The target is the THUMP domain of a probable tRNA sulfurtransferase from Limosilactobacillus reuteri subsp. reuteri.

Target sequence: DQVMNRLKLVFGIQNFSPSIKVDKTFEATAEAAAQMIAEQVDKPITFKVETRRSDHQFAIDTFEMNNKLGGYLLDKFPDKLKVDVHHPDLTLRVEIRLNGIFLSSET

Starting nanobody (VHH), numbered sequentially along the chain: QLQLVESGGGLVQAGGSMRLSCAASGFTNYYGMGWHRQAPGKQRELVAKILLNTPYYDDSVKGRFTISRDNTKNTVYLQMNSLKVEDTAVYYCAATSYIGYEPITYWGQGTQVTVSS

Modelled complex:
């Protein structure tokens, strides 16, 4: 929509998905992230997880979320995913807010 | 600081059943748990793993072994049915994590399973 079009103009040919809101649990985050990967990834790619946390009371900090979610996805999709923290084909963005966890992808 | 303690091993006759347990304690930054086994003179091999609530099995144990997780998520079980002599091995509980984008596997001390004919 309008927000996605403005982001494309700023970042050139990069593509973003709309944010998906999930419950504030690791399980809900991991399941939604896995579904996003299954739907968007047809061939082997590199990726990374980038987490931001505006809710500093949430039990999982950004380093733990990056590690747990990244590891989970690698184990679940061993033939589709490899990690590249510097030049990933896909960045899975996780934002931990007071009202939920928001997931999006950027290519 | 993550510690894994296996229990439940021992001697069982072929065709029998056995249940292994693995309790995790300490720091819990891991995304999956599972079981590996090592027979004499062989390399350690994956038997089963569970990622959240989704189990995965080596082909050699499908239909005979079931991995499950306690609702507390701190204990994992391996139910072994229709045991064969070739299932004889030391069984190790494993937990996996990524720390600093490096995979790290934490191992228990192992429990012997011996299947007699």
């Amino acid at each position: 929509d309008q927000v996605m079009n403005r982001l494309k103009l700023v970042f050139g040919i990069q593509n973003f998905s709309p944010s998906i809101k999930v419950d504030k649990t690791f399980e809900a985050t991991a399941e939604a992230a896995a579904q996003m990967i299954a739907e968007q990834v047809d061939k082997p790619i590199t990726f990374k997880v980038e987490t931001r946390r505006s809710d500093h009371q949430f039990a999982i900090d950004t380093f733990e979320m990056n590690n747990k979610l990244g590891g989970y996805l690698l184990d679940k999709f061993p033939d589709k995913l490899k990690v590249d923290v510097h030049h990933p084909d896909l960045t899975l963005r996780v934002e931990i807010r007071l009202n939920g966890i928001f997931l999006s992808s950027e290519t | 600081q993550l510690q894994l303690v296996e229990s439940g091993g021992g001697l069982v006759q072929a065709g029998g059943s056995m249940r292994l347990s693995c309790a995790a304690s300490g720091f819990t930054n891991y995304y999956g748990m599972g079981w590996h086994r090592q027979a004499p003179g062989k390399q350690r091999e994956l038997v089963a793993k569970i990622l959240l609530n989704t189990p995965y099995y080596d082909d050699s144990v499908k239909g005979r072994f079931t991995i499950s997780r306690d609702n507390t998520k701190n204990t994992v079980y391996l139910q072994m049915n229709s045991l064969k002599v070739e299932d004889t091995a030391v069984y190790y509980c494993a937990a996996t994590s990524y720390i600093g984008y490096e995979p790290i596997t934490y191992w228990g001390q192992g429990t012997q399973v011996t299947v007699s004919s």

Each effect described here rests on a computed assessment of the interface, so structures and outcomes alike are predicted, not measured.

Leu52Val, in CDR2 of the binder, is predicted to strengthen binding. Leucine lies against target Phe26, Glu27 and Tyr72, while the shorter valine keeps only the latter two, and binder Asn29 gains contact with target Glu64. A compact side chain may let the binder settle more comfortably against these helical residues. The edit is carried forward, and this variant becomes the baseline, the design on which further edits are made and against which they are judged.

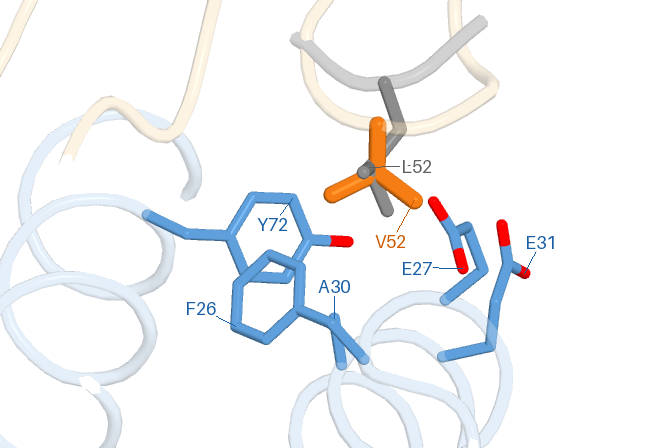
Leu52Val beside target Phe26, Glu27 and Tyr72, with the old side chain in gray, the new one in orange and target residues in blue. Each close-up shows one of several predicted models, with close polar atoms joined by dashes; the description keeps to bonds found in a majority of the models.

With Asn29Phe, in CDR1, the modelled interaction gets much weaker. The asparagine rests against target Glu64, but the variant cannot be placed reliably on the target, so its contacts are unknown. A large nonpolar ring is plausibly a poor substitute for a small amide beside a charged residue.

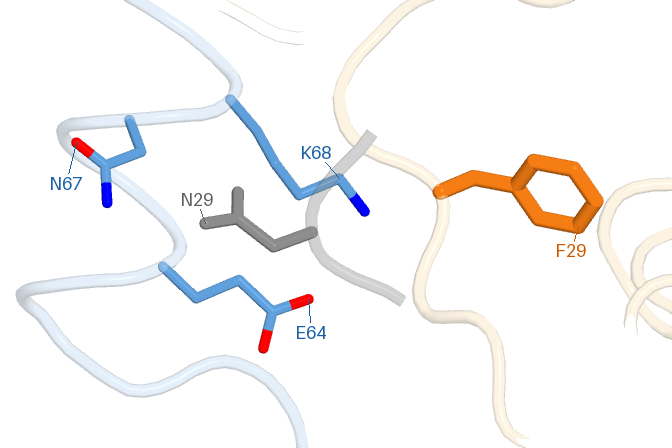
Asn29Phe near target Glu64, Asn67 and Lys68, with the variant overlaid on the baseline pose.

The CDR3 pair Tyr98Met and Tyr101Leu comes out far behind in the prediction. In the baseline, Tyr98 covers target Gly71, Leu74 and Val83, and Tyr101 meets target Val83 and Val85. Both replacements are hydrophobic, yet no dependable binding arrangement emerges. Nonpolar character alone seems insufficient here, although the two edits cannot be judged separately.

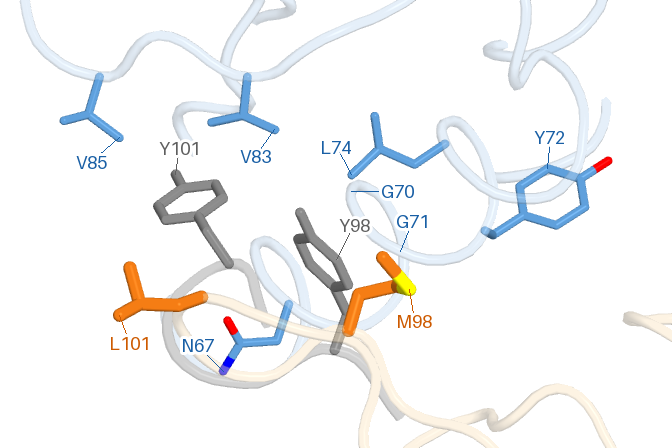
Tyr98Met and Tyr101Leu superimposed on the baseline pose, near target Gly71, Leu74, Val83 and Val85.

Computed binding goes down with Tyr31Phe in CDR1. The tyrosine lies along target Lys68, Gly71, Tyr72 and Asp75 and forms a hydrogen bond to Asp75. Phenylalanine keeps most of this packing but loses the hydrogen bond and the Lys68 contact, and binder Asn29 no longer sits against target Glu64. Since only a hydroxyl is removed, that group probably helps hold the ring in place on the helix.

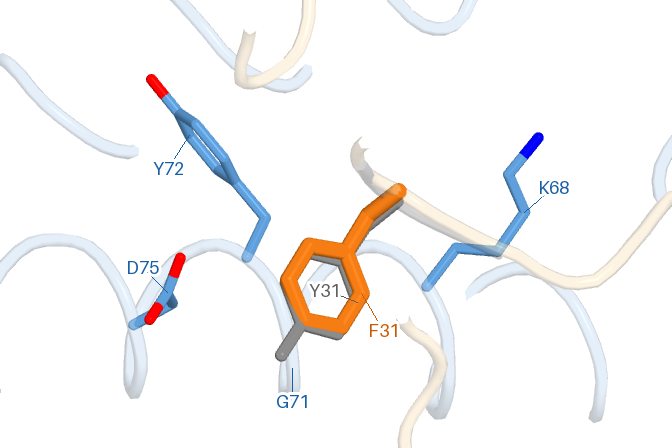
Tyr31Phe with target Lys68, Gly71, Tyr72 and Asp75.

Tyr98Phe is predicted to be very harmful. The tyrosine's packing against target Gly71, Leu74 and Val83 gives way to an uncertain placement of the whole binder. Phenylalanine should be able to make similar nonpolar contacts, and no hydrogen bond to the target is seen for the Tyr98 hydroxyl, so the contacts do not explain this loss.

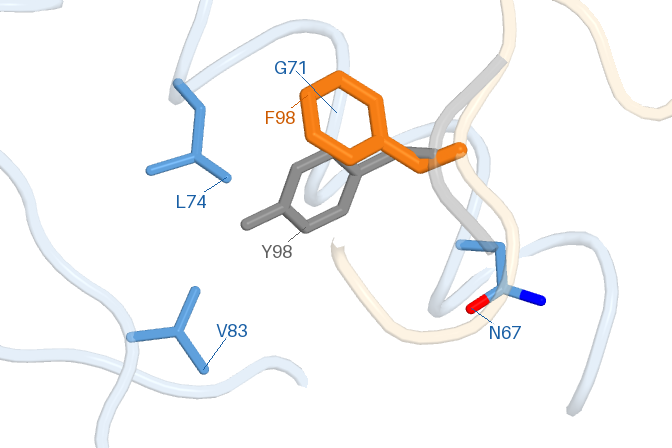
Tyr98Phe with target Asn67, Gly71, Leu74 and Val83.

Together, Asn29His and Val52His are predicted to weaken binding greatly. Asn29 meets target Glu64 in the baseline, and Val52 meets target Glu27 and Tyr72; the histidine variant has no trustworthy pose to compare. Each edit introduces a larger, polar ring that may fit poorly, and either or both could be responsible.

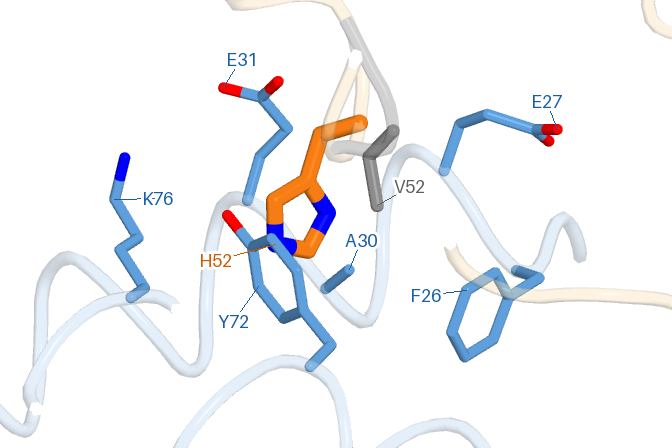
Val52His overlaid on the baseline pose, among target Phe26, Glu27, Glu31 and Tyr72.

Combining Asn29Phe with Val52Leu sends computed binding sharply down. The complex becomes too uncertain to show what replaces the contacts with target Glu64, Glu27 and Tyr72. Leucine is the starting residue at binder position 52, so restoring it does not rescue a binder carrying Phe29.

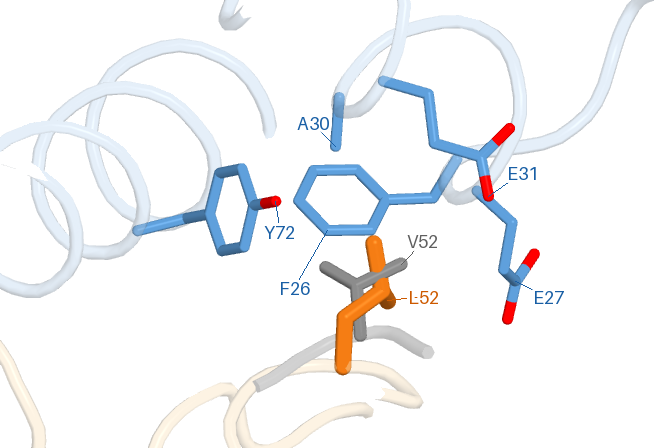
Val52Leu beside target Phe26, Glu27, Ala30 and Tyr72.

With Thr96Tyr and Tyr101Asn, both in CDR3, the modelled interaction gets much stronger. Thr96 has no consistent contact with the target, and the new tyrosine only grazes target Asp75. At position 101, packing against target Val83 and Val85 dwindles to a light touch, and a salt bridge from binder framework Arg69 to target Glu27 also disappears. These contacts do not account for the gain. A change in the shape of CDR3 is one possibility, but neither edit can be credited alone. Both join Val52 in the new baseline.

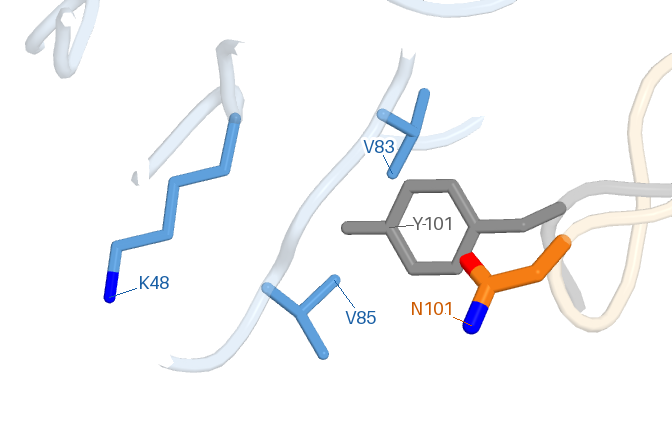
Tyr101Asn near target Lys48, Val83 and Val85.

Val52Arg falls far behind this baseline in the prediction. Valine fits against target Glu27 and Tyr72, whereas the arginine variant finds no well-defined position. Target Glu27 and Glu31 might seem to invite a positive charge, but the long side chain may need more room than this site offers.

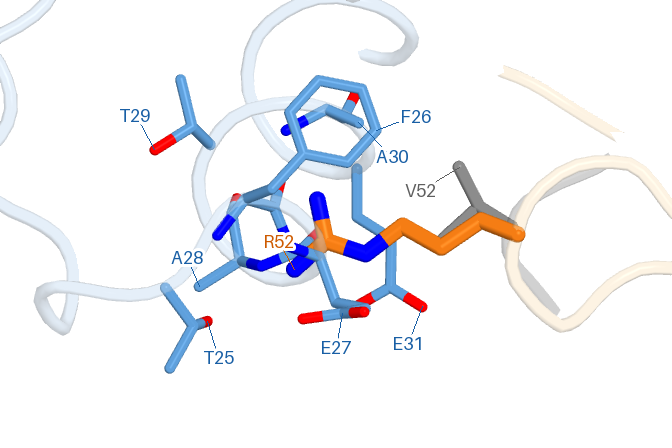
Val52Arg superimposed on the baseline pose, beside target residues Thr25 through Glu31.

Tyr30Arg, in CDR1, is predicted to weaken binding substantially. Tyr30 only brushes target Lys68, while arginine forms a salt bridge with target Asp61, lies against Phe63 and Glu64, and makes a backbone hydrogen bond to Asn67. The binder also shifts: its Val52 gains target Phe26 and Lys68, and its Asn53 forms a hydrogen bond to target Glu27. In exchange, binder Tyr31 and Val52 both lose target Tyr72, and binder Leu51 loses target Asp75. The new contacts apparently cannot make up for the disturbed packing around Tyr72 and Asp75.

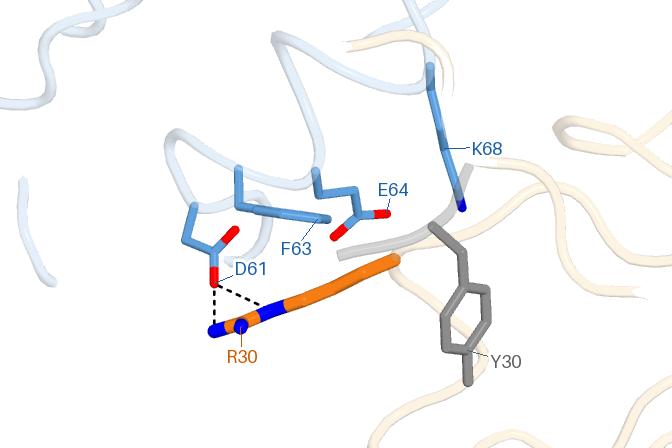
Tyr30Arg near target Asp61, Phe63, Glu64 and Lys68, with the baseline binder overlaid on the variant's pose.

Tyr30Thr lowers computed binding. Both residues make only glancing contact with target Lys68, but binder Tyr31 loses its packing against that lysine, and binder Asn53 loses a hydrogen bond to target Glu31. Considered alongside the arginine variant, this suggests that Tyr30 helps position other interface residues while making little contact itself.

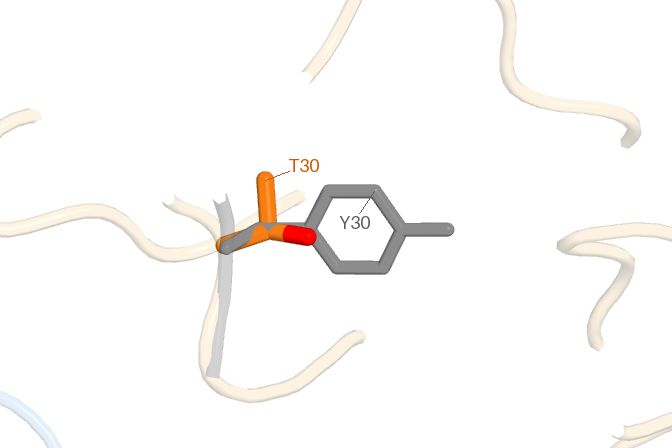
Tyr30Thr, with no target residue near enough to be drawn.

The CDR2 edit Lys49Arg makes the modelled interaction much weaker. Lysine forms a salt bridge with target Asp75, and with arginine the binder has no reliable placement. The positive charge is retained, so the site probably depends on the reach or compact tip of lysine, which the broad guanidinium group does not reproduce.

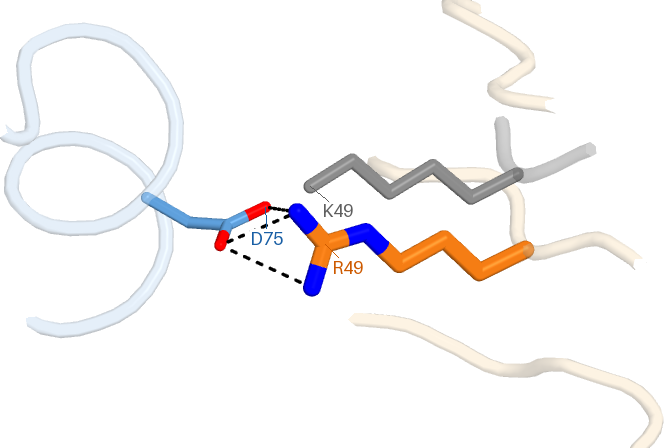
Lys49Arg beside target Asp75.

Thr54Tyr in CDR2, paired with Tyr98Leu, comes out behind in the prediction. Thr54 skims target Lys76, and tyrosine adds only faint contacts with target Glu31 and Tyr72. Leu98 lies against target Gly70 and Gly71, giving up the tyrosine's contacts with Leu74 and Val83. Elsewhere, binder Val52 gains target Phe26, and binder Asn53 loses its hydrogen bond to target Glu31. Reduced coverage of the hydrophobic patch is a plausible cause, though neither edit is tested alone.

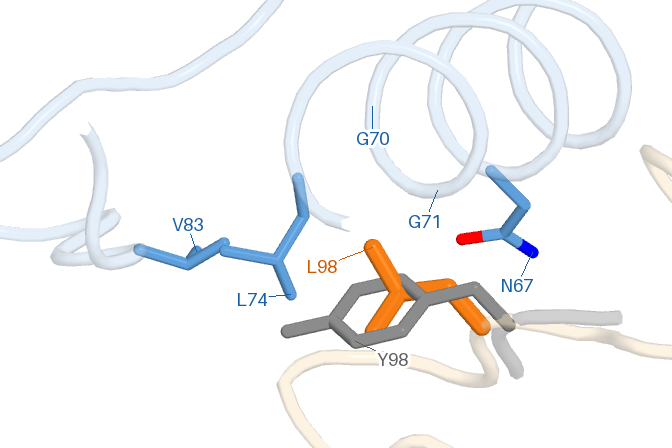
Tyr98Leu with target Gly70, Gly71, Leu74 and Val83.

Tyr31Leu with Val52Met is predicted to be strongly harmful. Both original residues contact target Tyr72, and Tyr31 also supplies a hydrogen bond to target Asp75 that a leucine side chain cannot make. The variant's pose is too doubtful to interpret, but altering two partners of Tyr72 at once may undermine the center of the interface.

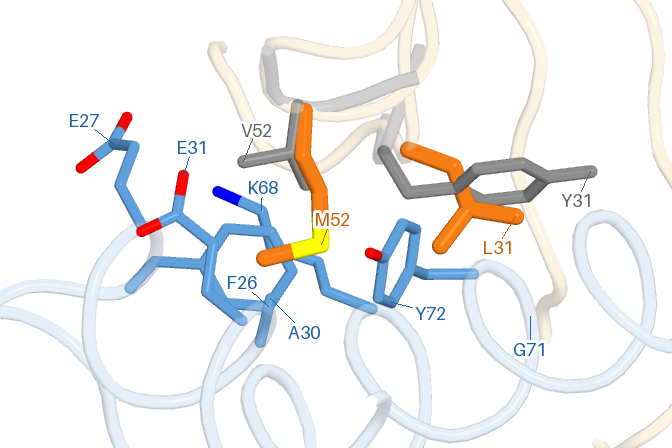
Tyr31Leu and Val52Met overlaid on the baseline pose, near target Phe26, Glu27, Lys68 and Tyr72.

Computed binding drops steeply with Asn29Lys and Val52Tyr. In this baseline, Asn29 lightly touches target Glu64, Asn67 and Lys68, while Val52 sits against target Glu27 and Tyr72. No convincing complex is obtained for the variant. The new lysine could be repelled by target Lys68, or the tyrosine could crowd the valine's site, and this pair cannot distinguish the two.

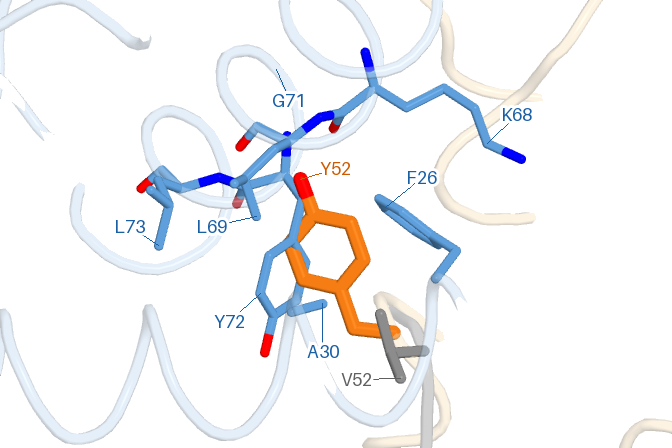
Val52Tyr superimposed on the baseline pose, among target Phe26, Ala30, Lys68 and Tyr72.

Thr28Trp, in CDR1, is predicted to weaken binding by a wide margin. Threonine grazes target Glu64 and Lys68, whereas tryptophan makes no lasting contact. Binder Val52 picks up target Phe26, and binder Tyr98 gains packing and a backbone hydrogen bond with target Asn67. However, two CDR2 hydrogen bonds are lost, from Asn53 to target Glu31 and from Tyr56 to target Lys76. The bulky ring seems to act indirectly, by changing how the binder sits.

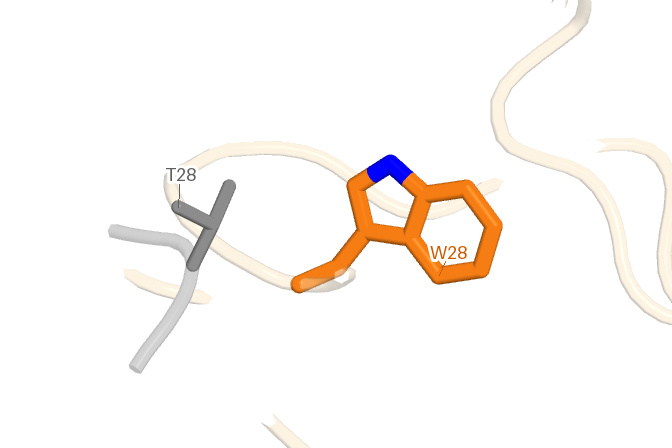
Thr28Trp with the baseline binder overlaid on the variant's pose and no target residue close enough to show.

Tyr31Leu on its own ends up far behind in the prediction. It removes both the ring that spans target Lys68, Gly71, Tyr72 and Asp75 and the hydroxyl available to Asp75, leaving the binder's position unresolved. This edit is thus enough for a large predicted loss without Val52Met. The milder effect of phenylalanine, though on an earlier baseline, suggests that a flat ring suits the helix surface over Gly71.

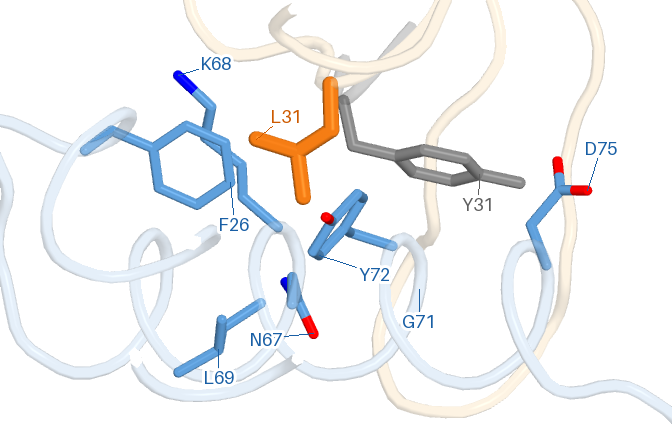
Tyr31Leu overlaid on the baseline pose, with target Lys68, Gly71, Tyr72 and Asp75.

With Tyr98Glu, the modelled interaction becomes far weaker. Tyrosine covers target Gly71, Leu74 and Val83, and the glutamate variant yields no credible pose. Burying a carboxylate on this nonpolar patch would be costly, but phenylalanine also fares badly, so the requirement appears to be for tyrosine in particular.

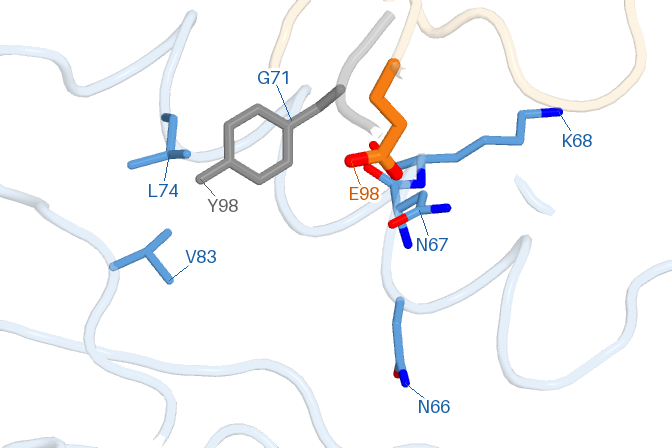
Tyr98Glu superimposed on the baseline pose, near target Asn67, Gly71, Leu74 and Val83.

Asn29Phe with Val52Ile is predicted to be very harmful. Phe29 touches target Glu64 and Asn67 only lightly and loses the asparagine's slight contact with Lys68. Isoleucine keeps target Glu27 and Tyr72 and adds Phe26 and Ala30, but binder Tyr31 loses target Lys68, and binder Asn53 loses its hydrogen bond to target Glu31. Phe29 is a likely contributor, given its earlier effect as a single edit, while the effect of isoleucine alone remains unknown.

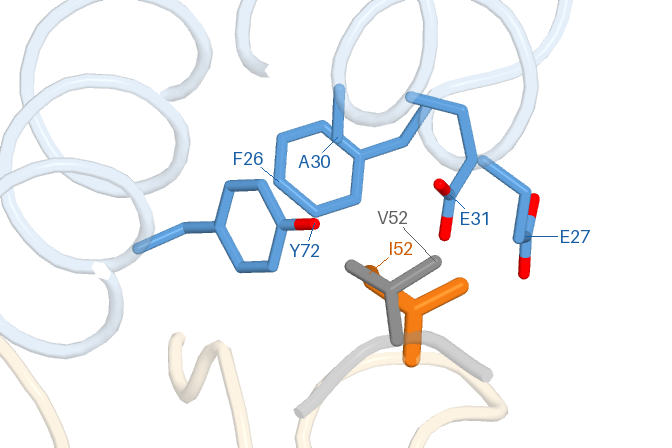
Val52Ile beside target Phe26, Glu27, Ala30 and Tyr72.

The best design of the series carries Leu52Val, Thr96Tyr and Tyr101Asn. It comes out far ahead of the starting nanobody in the prediction, and its interface is modelled with moderate confidence.

Final sequence: QLQLVESGGGLVQAGGSMRLSCAASGFTNYYGMGWHRQAPGKQRELVAKILVNTPYYDDSVKGRFTISRDNTKNTVYLQMNSLKVEDTAVYYCAAYSYIGNEPITYWGQGTQVTVSS

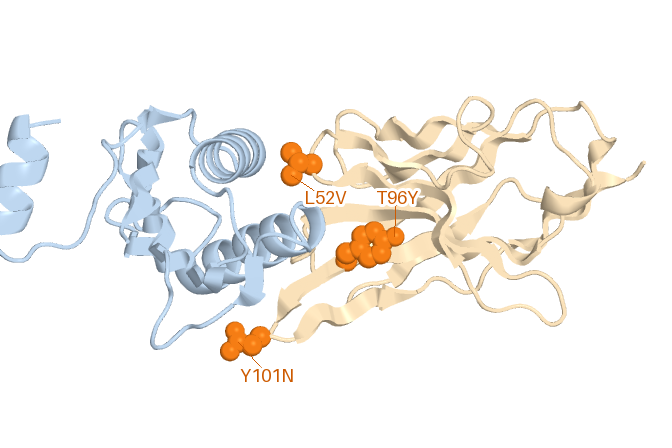
The whole final complex, with the target in pale blue, the binder in pale orange and side chains that differ from the start as orange spheres.

The predictions favor a binder that covers the target's helical surface around Gly71, Tyr72 and Asp75. At binder position 31 they prefer tyrosine, whose ring lies along this surface and whose hydroxyl can bond to target Asp75. Position 49 favors lysine over arginine for the salt bridge to the same aspartate. Position 98 favors tyrosine over target Gly71, Leu74 and Val83, and every variant replacing it falls behind. Binder Leu51 adds packing against target Tyr72 and Asp75, while binder Asn53 and Tyr56 form hydrogen bonds to target Glu31 and Lys76, respectively, although these three positions are not varied.

Around this core, the predictions favor a compact valine at binder position 52, against target Glu27 and Tyr72, and the retention of Thr28, Asn29 and Tyr30 in CDR1. Binder Tyr96 and Asn101 are favored as a pair despite making little direct contact. The changes to avoid are bulky rings at positions 28 and 29, long or large side chains at 52, and even conservative substitutions at 31, 49 and 98. Extra contacts at the edge do not raise computed binding in these variants when they come at the expense of the central packing or the CDR2 hydrogen bonds.